# A minibinder against a Streptomyces DUF2283 protein

The target is a DUF2283 domain-containing protein from Streptomyces, possibly a single domain of it. Its binding site consists mostly of strands, where a small hydrophobic patch lies among acidic and polar side chains.

Target sequence: MHIDYDRENDTAYVSLVAHVADGAAVRQIPVDGVGADAEVFLDVDASGRLLGIEVIGAGGALPVEVLEQASTG

Starting binder: NSPARAFEQVVEFVESQSGYPQARDERDFINLMKGVDHQIVFDALVKYKDIVEAAYKADPGSETLEQRYYLLRKLAYIYKAKLAQ

Predicted structure:
């Protein structure tokens, strides 16, 4: 499990597996109520299993210590 | 650089995704629209988002329309944030 943070666009991705392969996620599910002015999506596979979490507006949605520990790039 | 061309690029990008988001699709879109005025991109995104939202409300069982709507909502949010900087 790891977190990637794109500081330029203020987006983060929480990967629950070592690598989310292209095409592994087949659907995004929005989640309300996280952070101020953030968009949060759950990425699920064809079986409905959670693969990762995409966070748009990550600076207002994730703790600063989480963002500081995230891999950039 | 023109609003009409930006709208065409938004439609083409969203339809090429087949309605299924991939991790970090926003980077590909941002690279595609590099050099286009952020306000022009935002207006194009909102225009197509409203069209897809209306279609999705008329056909709420469509996964394709649902996922296109979520992609457009995400991209519009990103560009709204860019305009605020």
């Amino acid at each position: 499990m790891h977190i990637d943070y794109d500081r330029e666009n203020d987006t983060a991705y929480v990967s629950l597996v070592a690598h989310v392969a292209d095409g592994a996620a087949v659907r995004q599910i929005p989640v309300d109520g996280v952070g101020a002015d953030a968009e949060v999506f759950l990425d699920v596979d064809a079986s409905g299993r959670l693969l990762g979490i995409e966070v748009i507006g990550a600076g207002g949605a994730l703790p600063v210590e989480v963002l500081e520990q995230a891999s950039t790039g | 650089n023109s609003p009409a061309r930006a709208f065409e690029q938004v439609v083409e990008f969203v339809e090429s995704q087949s309605g299924y988001p991939q991790a970090r699709d926003e980077r590909d879109f941002i690279n595609l629209m590099k050099g286009v005025d952020h306000q022009i991109v935002f207006d194009a995104l909102v225009k197509y988002k409203d069209i897809v939202e209306a279609a999705y409300k008329a056909d709420p069982g469509s996964e394709t329309l649902e996922q296109r709507y979520y992609l457009l909502r995400k991209l519009a949010y990103i560009y709204k944030a860019k305009l605020a900087q």

Binder helix 4 lies across target P30, F41 and I56, with salt bridges to target E39 and E54. The binder loop around Y20 meets target V26 and Q28, while helix 2 faces target D4, D6 and Y13. All structures and effects on binding here are computed estimates, not measurements.

Each mutant is built on the best design so far, called the reference, and compared with it. Swaps carry forward only when a mutant becomes the reference.

## The loop and helix 4

Status of Q22→E/Y77→F: predicted affinity about the same as the reference, the starting binder. Without the hydroxyl, binder residue 77 loses its hydrogen bond to the target D37 backbone, but the ring still covers target D37, A38, E39, I56 and G57. Binder E22 only grazes the target. The hydrogen bond appears dispensable.

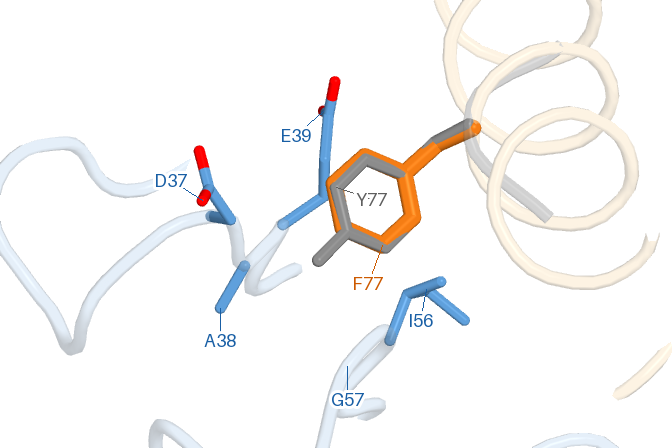
Y77→F, with the old side chain gray, the new one orange, and target D37, A38, E39, I56 and G57 blue. Dashes in these pictures mark polar contacts in a single prediction; the discussion ignores those that don't recur across predictions.

Entry — Q22→H: essentially no predicted change from the reference. The glutamine only brushes target D22 and G23, and the histidine makes no lasting contact, so there seems little to lose in this pose.

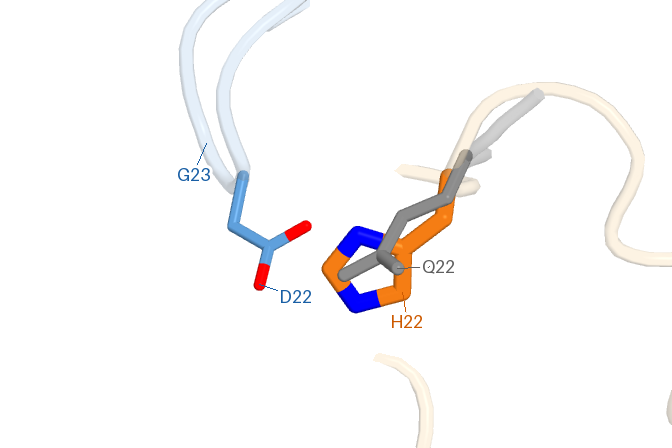
Q22→H with target D22 and G23.

The binder with I78→W is expected to bind less avidly than the reference. The isoleucine rests against target I56, whereas the tryptophan mutant cannot be placed reliably. The large ring may not fit, though no contacts are available to confirm this.

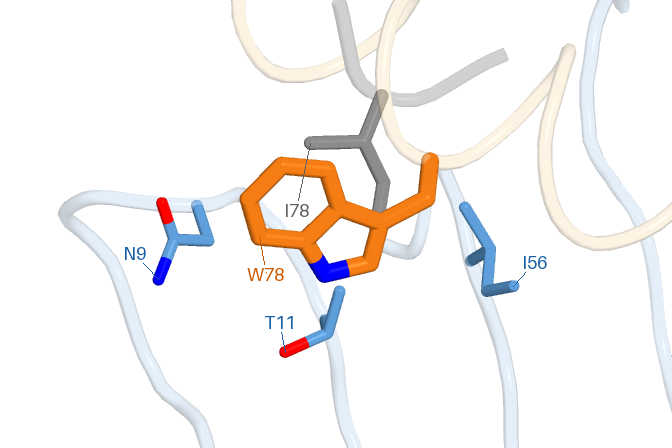
I78→W with target N9, T11 and I56.

K74→R is evaluated for binding, and the computed call is unfavorable. Arginine keeps the lysine's hydrogen bond to target Q28, contact with F41 and salt bridge with E54, and also reaches target I56. The contacts do not explain the decline.

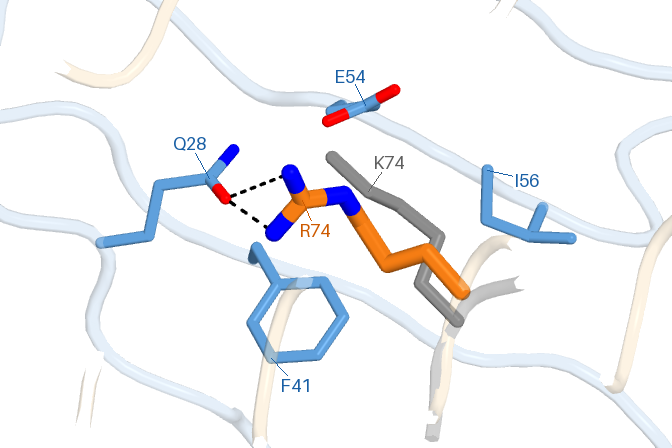
K74→R with target Q28, F41, E54 and I56.

Consider Q22→H/E66→D. Relative to the reference, predicted affinity is sharply lowered. Binder E66 pairs with target R27 in the reference, and the mutant has no dependable pose. Since Q22→H alone is neutral, suspicion falls on the shorter aspartate or on the combination.

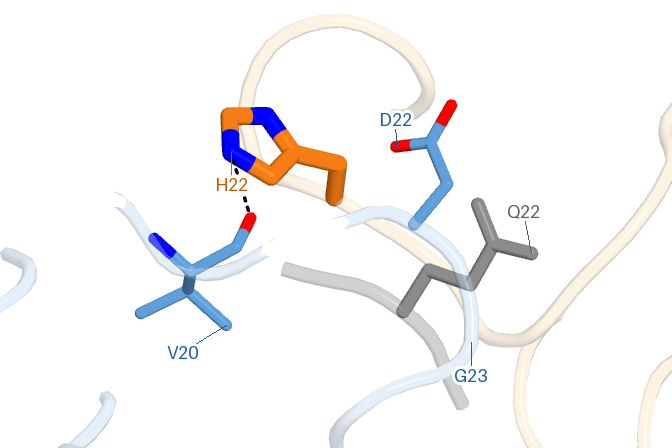
Q22→H, from the double mutant, with target V20, D22 and G23.

## Helix 2 and the patch around target F41

Status of I30→S: predicted affinity greatly improved, and this mutant becomes the reference. Isoleucine hardly reaches target N9, while serine hydrogen-bonds to it, suggesting that a small polar group better suits this amide. The binder loop also settles differently: Y20 adds contacts with target R27 and Q28, and the P21 backbone bonds to target Q28. Binder E66 and Q67 leave target R27, and binder A23 leaves target Y13.

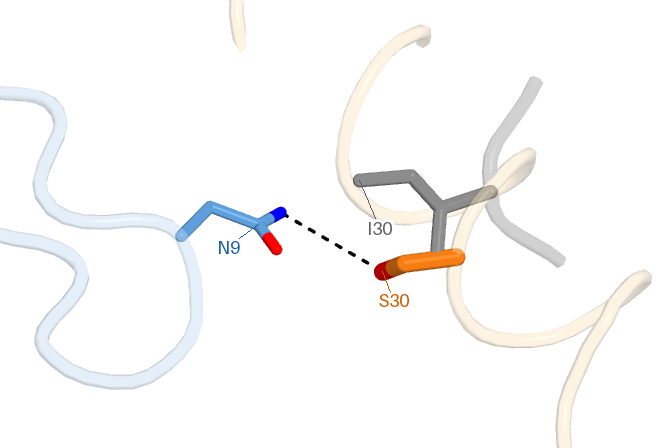
I30→S with target N9.

Entry — Y70→F: no appreciable change from the reference in modelled binding. Either ring lies against target Q28, P30 and F41, so the hydroxyl probably adds little.

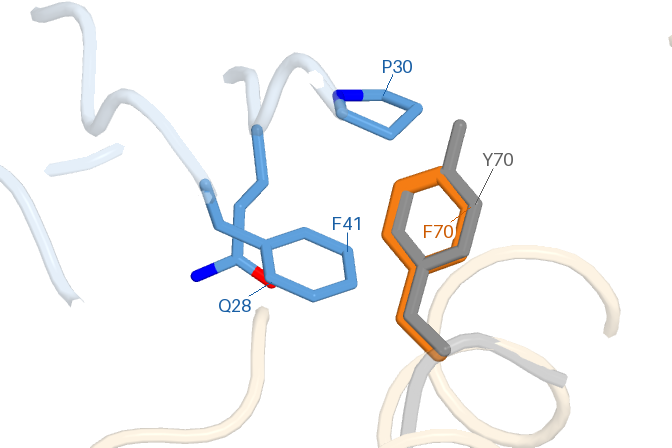
Y70→F with target Q28, P30 and F41.

The binder with E26→R is predicted to bind far less avidly than the reference. The swap turns a close approach of like charges into a salt bridge with target E54, which would ordinarily help. However, binder S30 loses its hydrogen bond to target N9, and binder K82 its bond to the target E8 backbone. Disturbing that target loop may cost more than the ion pair returns.

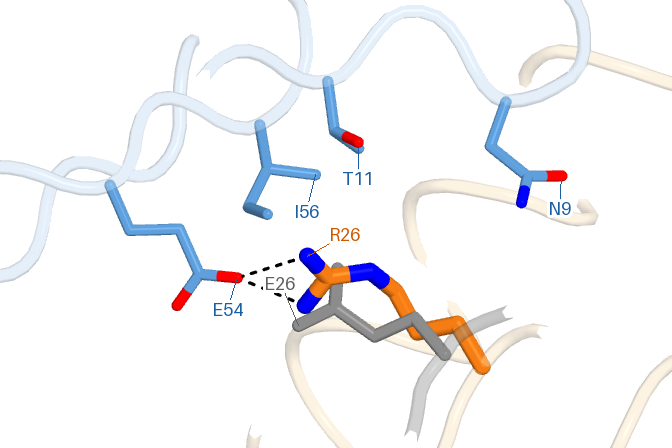
E26→R with target N9, T11, E54 and I56.

For Y70→S, the computed call on binding is strongly unfavorable. Serine gives up target P30 and F41 and only skims Q28, while binder Y77 slips off target A38 and G57. Given that phenylalanine is tolerated, the ring's broad nonpolar surface is probably what matters.

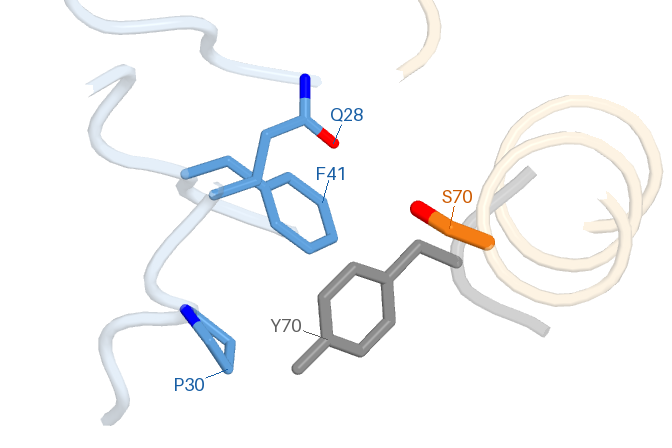
Y70→S with target Q28, P30 and F41.

## The junction of the loop and helix 2

Consider Y20→T/R24→K. Predicted affinity is lowered relative to the reference. Binder Y20 lies along target V26, R27 and Q28, a stretch threonine scarcely reaches. Lysine fails to keep the salt bridge from binder R24 to target D22, despite its matching charge. Binder P21 gains nearby contacts but loses its backbone bond to target Q28. Either swap could be responsible.

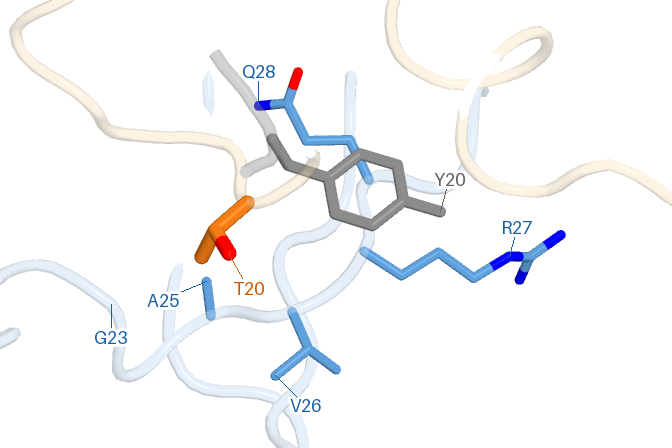
Y20→T with target G23, A25, V26, R27 and Q28.

Status of R24→D/Y70→N: predicted affinity greatly diminished versus the reference. Aspartate cannot replace arginine's salt bridge with target D22. Asparagine touches target F41 and bonds to the Q28 backbone, but lacks the ring's contact with target P30. Binder Y20 and P21 also lose interactions with target Q28. Both swaps plausibly contribute.

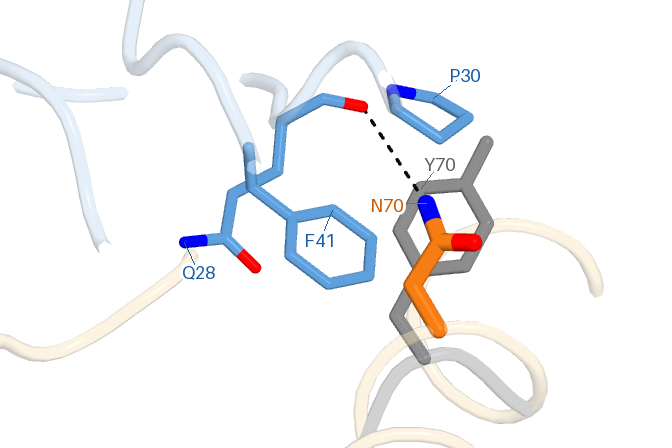
Y70→N with target Q28, P30 and F41.

Entry — R24→P/I78→P: a large predicted regression from the reference. The bridge to target D22 disappears, and binder residue 78, which touches target N9 and T11 as isoleucine, keeps only N9. Both prolines fall in helices and lack a backbone amide hydrogen, so helix distortion may add to the damage.

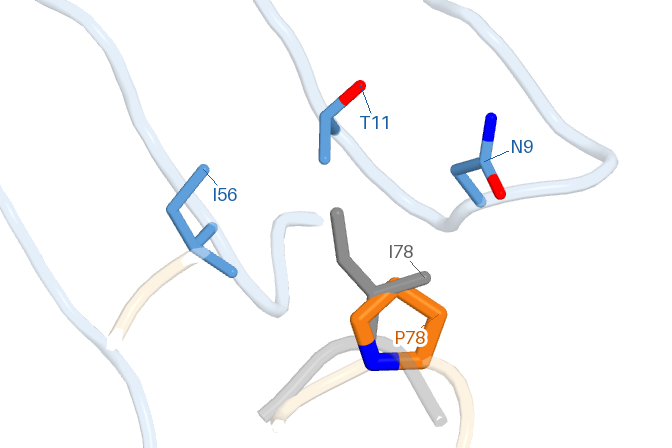
I78→P with target N9, T11 and I56.

The binder with P21→N/R24→K is expected to bind less avidly than the reference. Asparagine loses proline's hold on target Q28, lysine finds no stable partner in place of target D22, and binder Y20 leaves target V26 and R27. Proline's rigidity may help shape the loop, but its effect cannot be separated from the lost salt bridge.

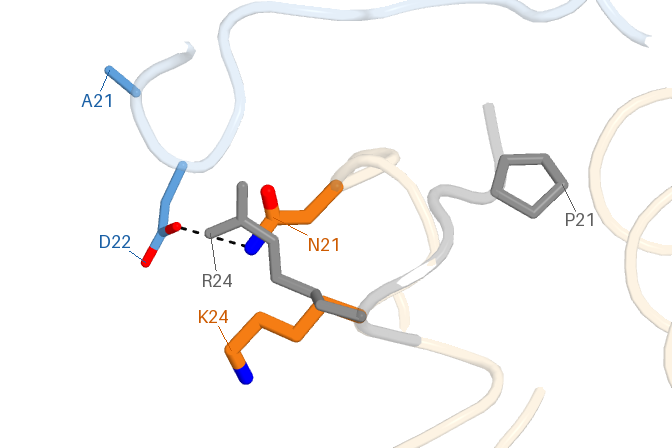
P21→N/R24→K with target A21 and D22, the old binder overlaid on the new pose.

## The surface around target I56 and T11

Y77→V is evaluated for binding, and the computed call is favorable, making this mutant the reference. Valine keeps target E39 and I56 while giving up D37, A38 and G57. Binder R73 now leans on target E39, binder I78 reaches target I56, and binder K80 pairs with target D37. A compact side chain may let its neighbors approach more closely.

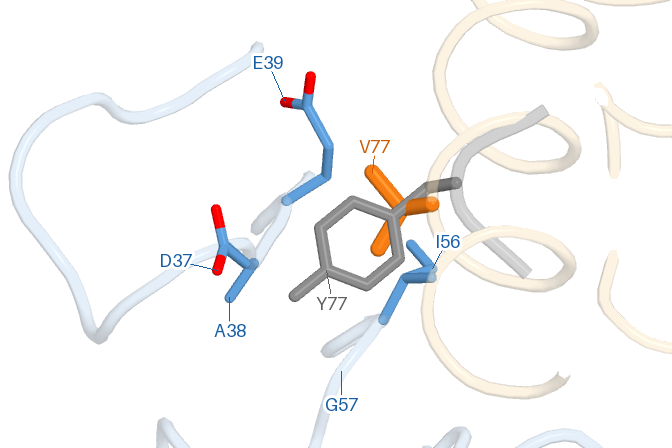
Y77→V with target D37, A38, E39, I56 and G57.

Consider A23→Q/L45→V. Predicted affinity is raised, and both swaps enter the reference. Where alanine only grazes target E54, glutamine hydrogen-bonds to the backbones of target D4 and T11 and to the T11 side chain. Binder Q22 gains a bond to target D43, and binder R27 a salt bridge with target D6. Binder residue 45, in helix 3, makes no lasting target contact in either form. Glutamine is therefore the likelier contributor, although no mutant isolates it.

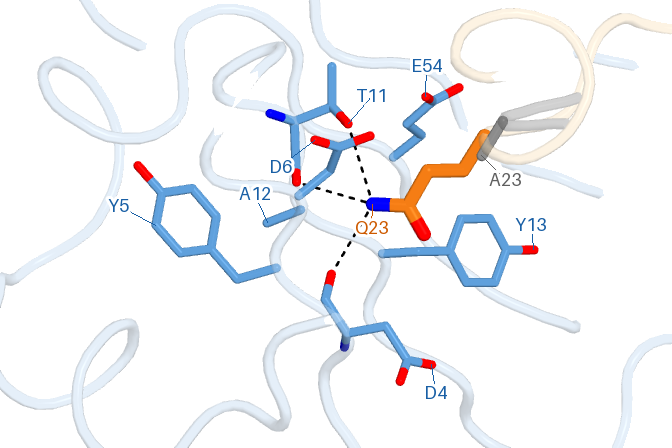
A23→Q with target D4, Y5, D6, T11, A12, Y13 and E54.

## Target E54 and its neighbors

Status of E26→D: predicted affinity greatly diminished versus the reference. The shorter acid remains near the like charge of target E54, while binder P21 loses side-on contact with target Q28 and binder Q22 its bond to target D43. With arginine also faring poorly, glutamate's particular length and charge may help maintain the pose, though its own contacts do not show how.

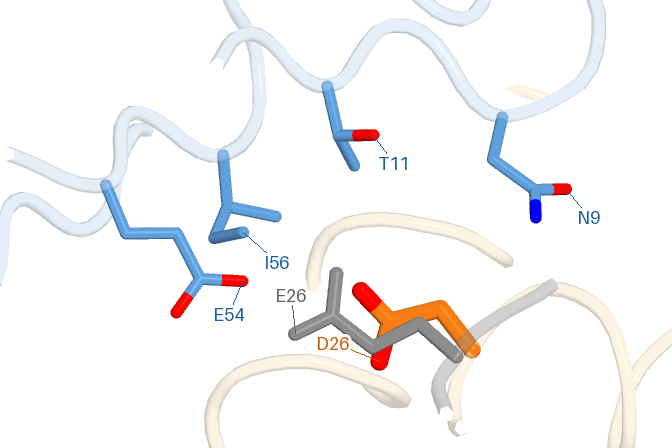
E26→D with target N9, T11, E54 and I56.

Entry — Y70→F/K74→Y: a large regression from the reference in modelled binding. Binder F70 preserves the ring's contacts. Binder Y74 still touches target F41, E54 and I56, but lacks lysine's salt bridge with E54 and hydrogen bond to target Q28. Binder Q22 and S30 also lose their hydrogen bonds. Because Y70→F alone is neutral on an earlier reference, losing lysine is the probable cause.

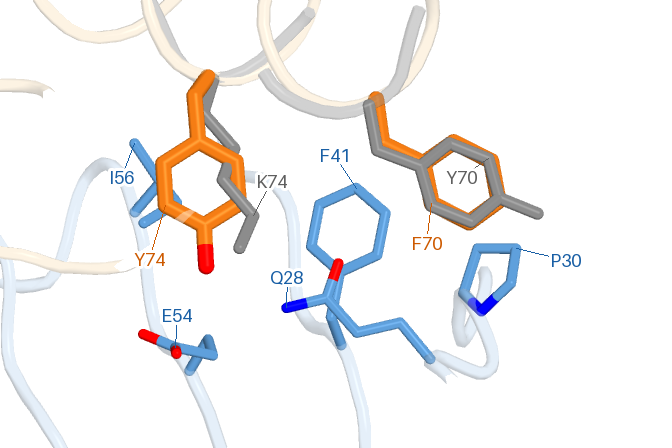
Y70→F/K74→Y with target Q28, P30, F41, E54 and I56.

The binder with I78→M is predicted to bind about as avidly as the reference, which stays in place. Methionine keeps target N9 and T11 but loses I56, and binder Q22 releases target D43. New contacts from binder R73, V77 and K82 may compensate.

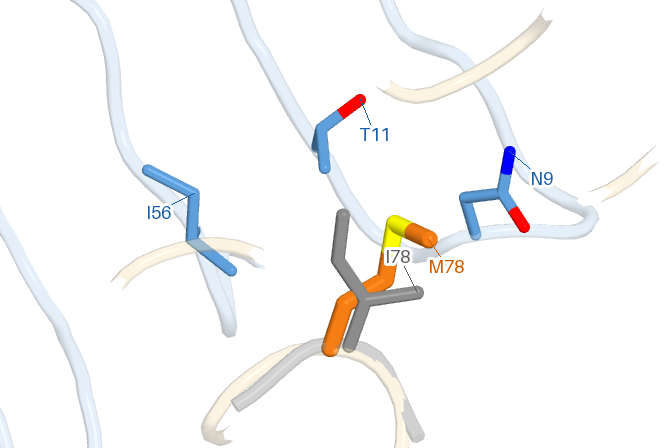
I78→M with target N9, T11 and I56.

## The whole interface

The best design overall carries A23→Q/I30→S/L45→V/Y77→V. It is predicted to bind far better than the start, and its interface is modelled with confidence.

Final binder: NSPARAFEQVVEFVESQSGYPQQRDERDFSNLMKGVDHQIVFDAVVKYKDIVEAAYKADPGSETLEQRYYLLRKLAVIYKAKLAQ

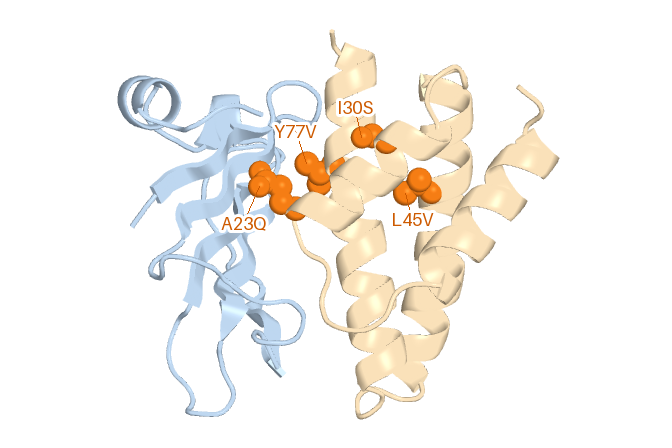
The final complex, with the target pale blue, the binder pale orange and side chains that differ from the start as orange spheres.

On binder helix 4, the predictions favor an aromatic ring at 70 over target P30 and F41, and lysine at 74 between target Q28 and E54. They prefer compact valine at 77 and accept isoleucine or methionine at 78. Binder R73 and K82 add polar contacts with target E39 and N9, respectively.

On binder helix 2, they favor serine at 30 for target N9 and glutamate at 26, despite its acidic neighbor. Paired swaps also support glutamine at 23 for the target backbone, arginine at 24 for target D22, and binder Y20 and P21 along the strand bearing target Q28.

The predictions argue against removing the ring at 70, putting arginine or tyrosine at 74, placing tryptophan at 78, or introducing prolines into these helices. They also caution against choosing by charge alone, since both a new salt bridge and a shorter acid at 26 come with lost contacts elsewhere and much weaker predicted binding.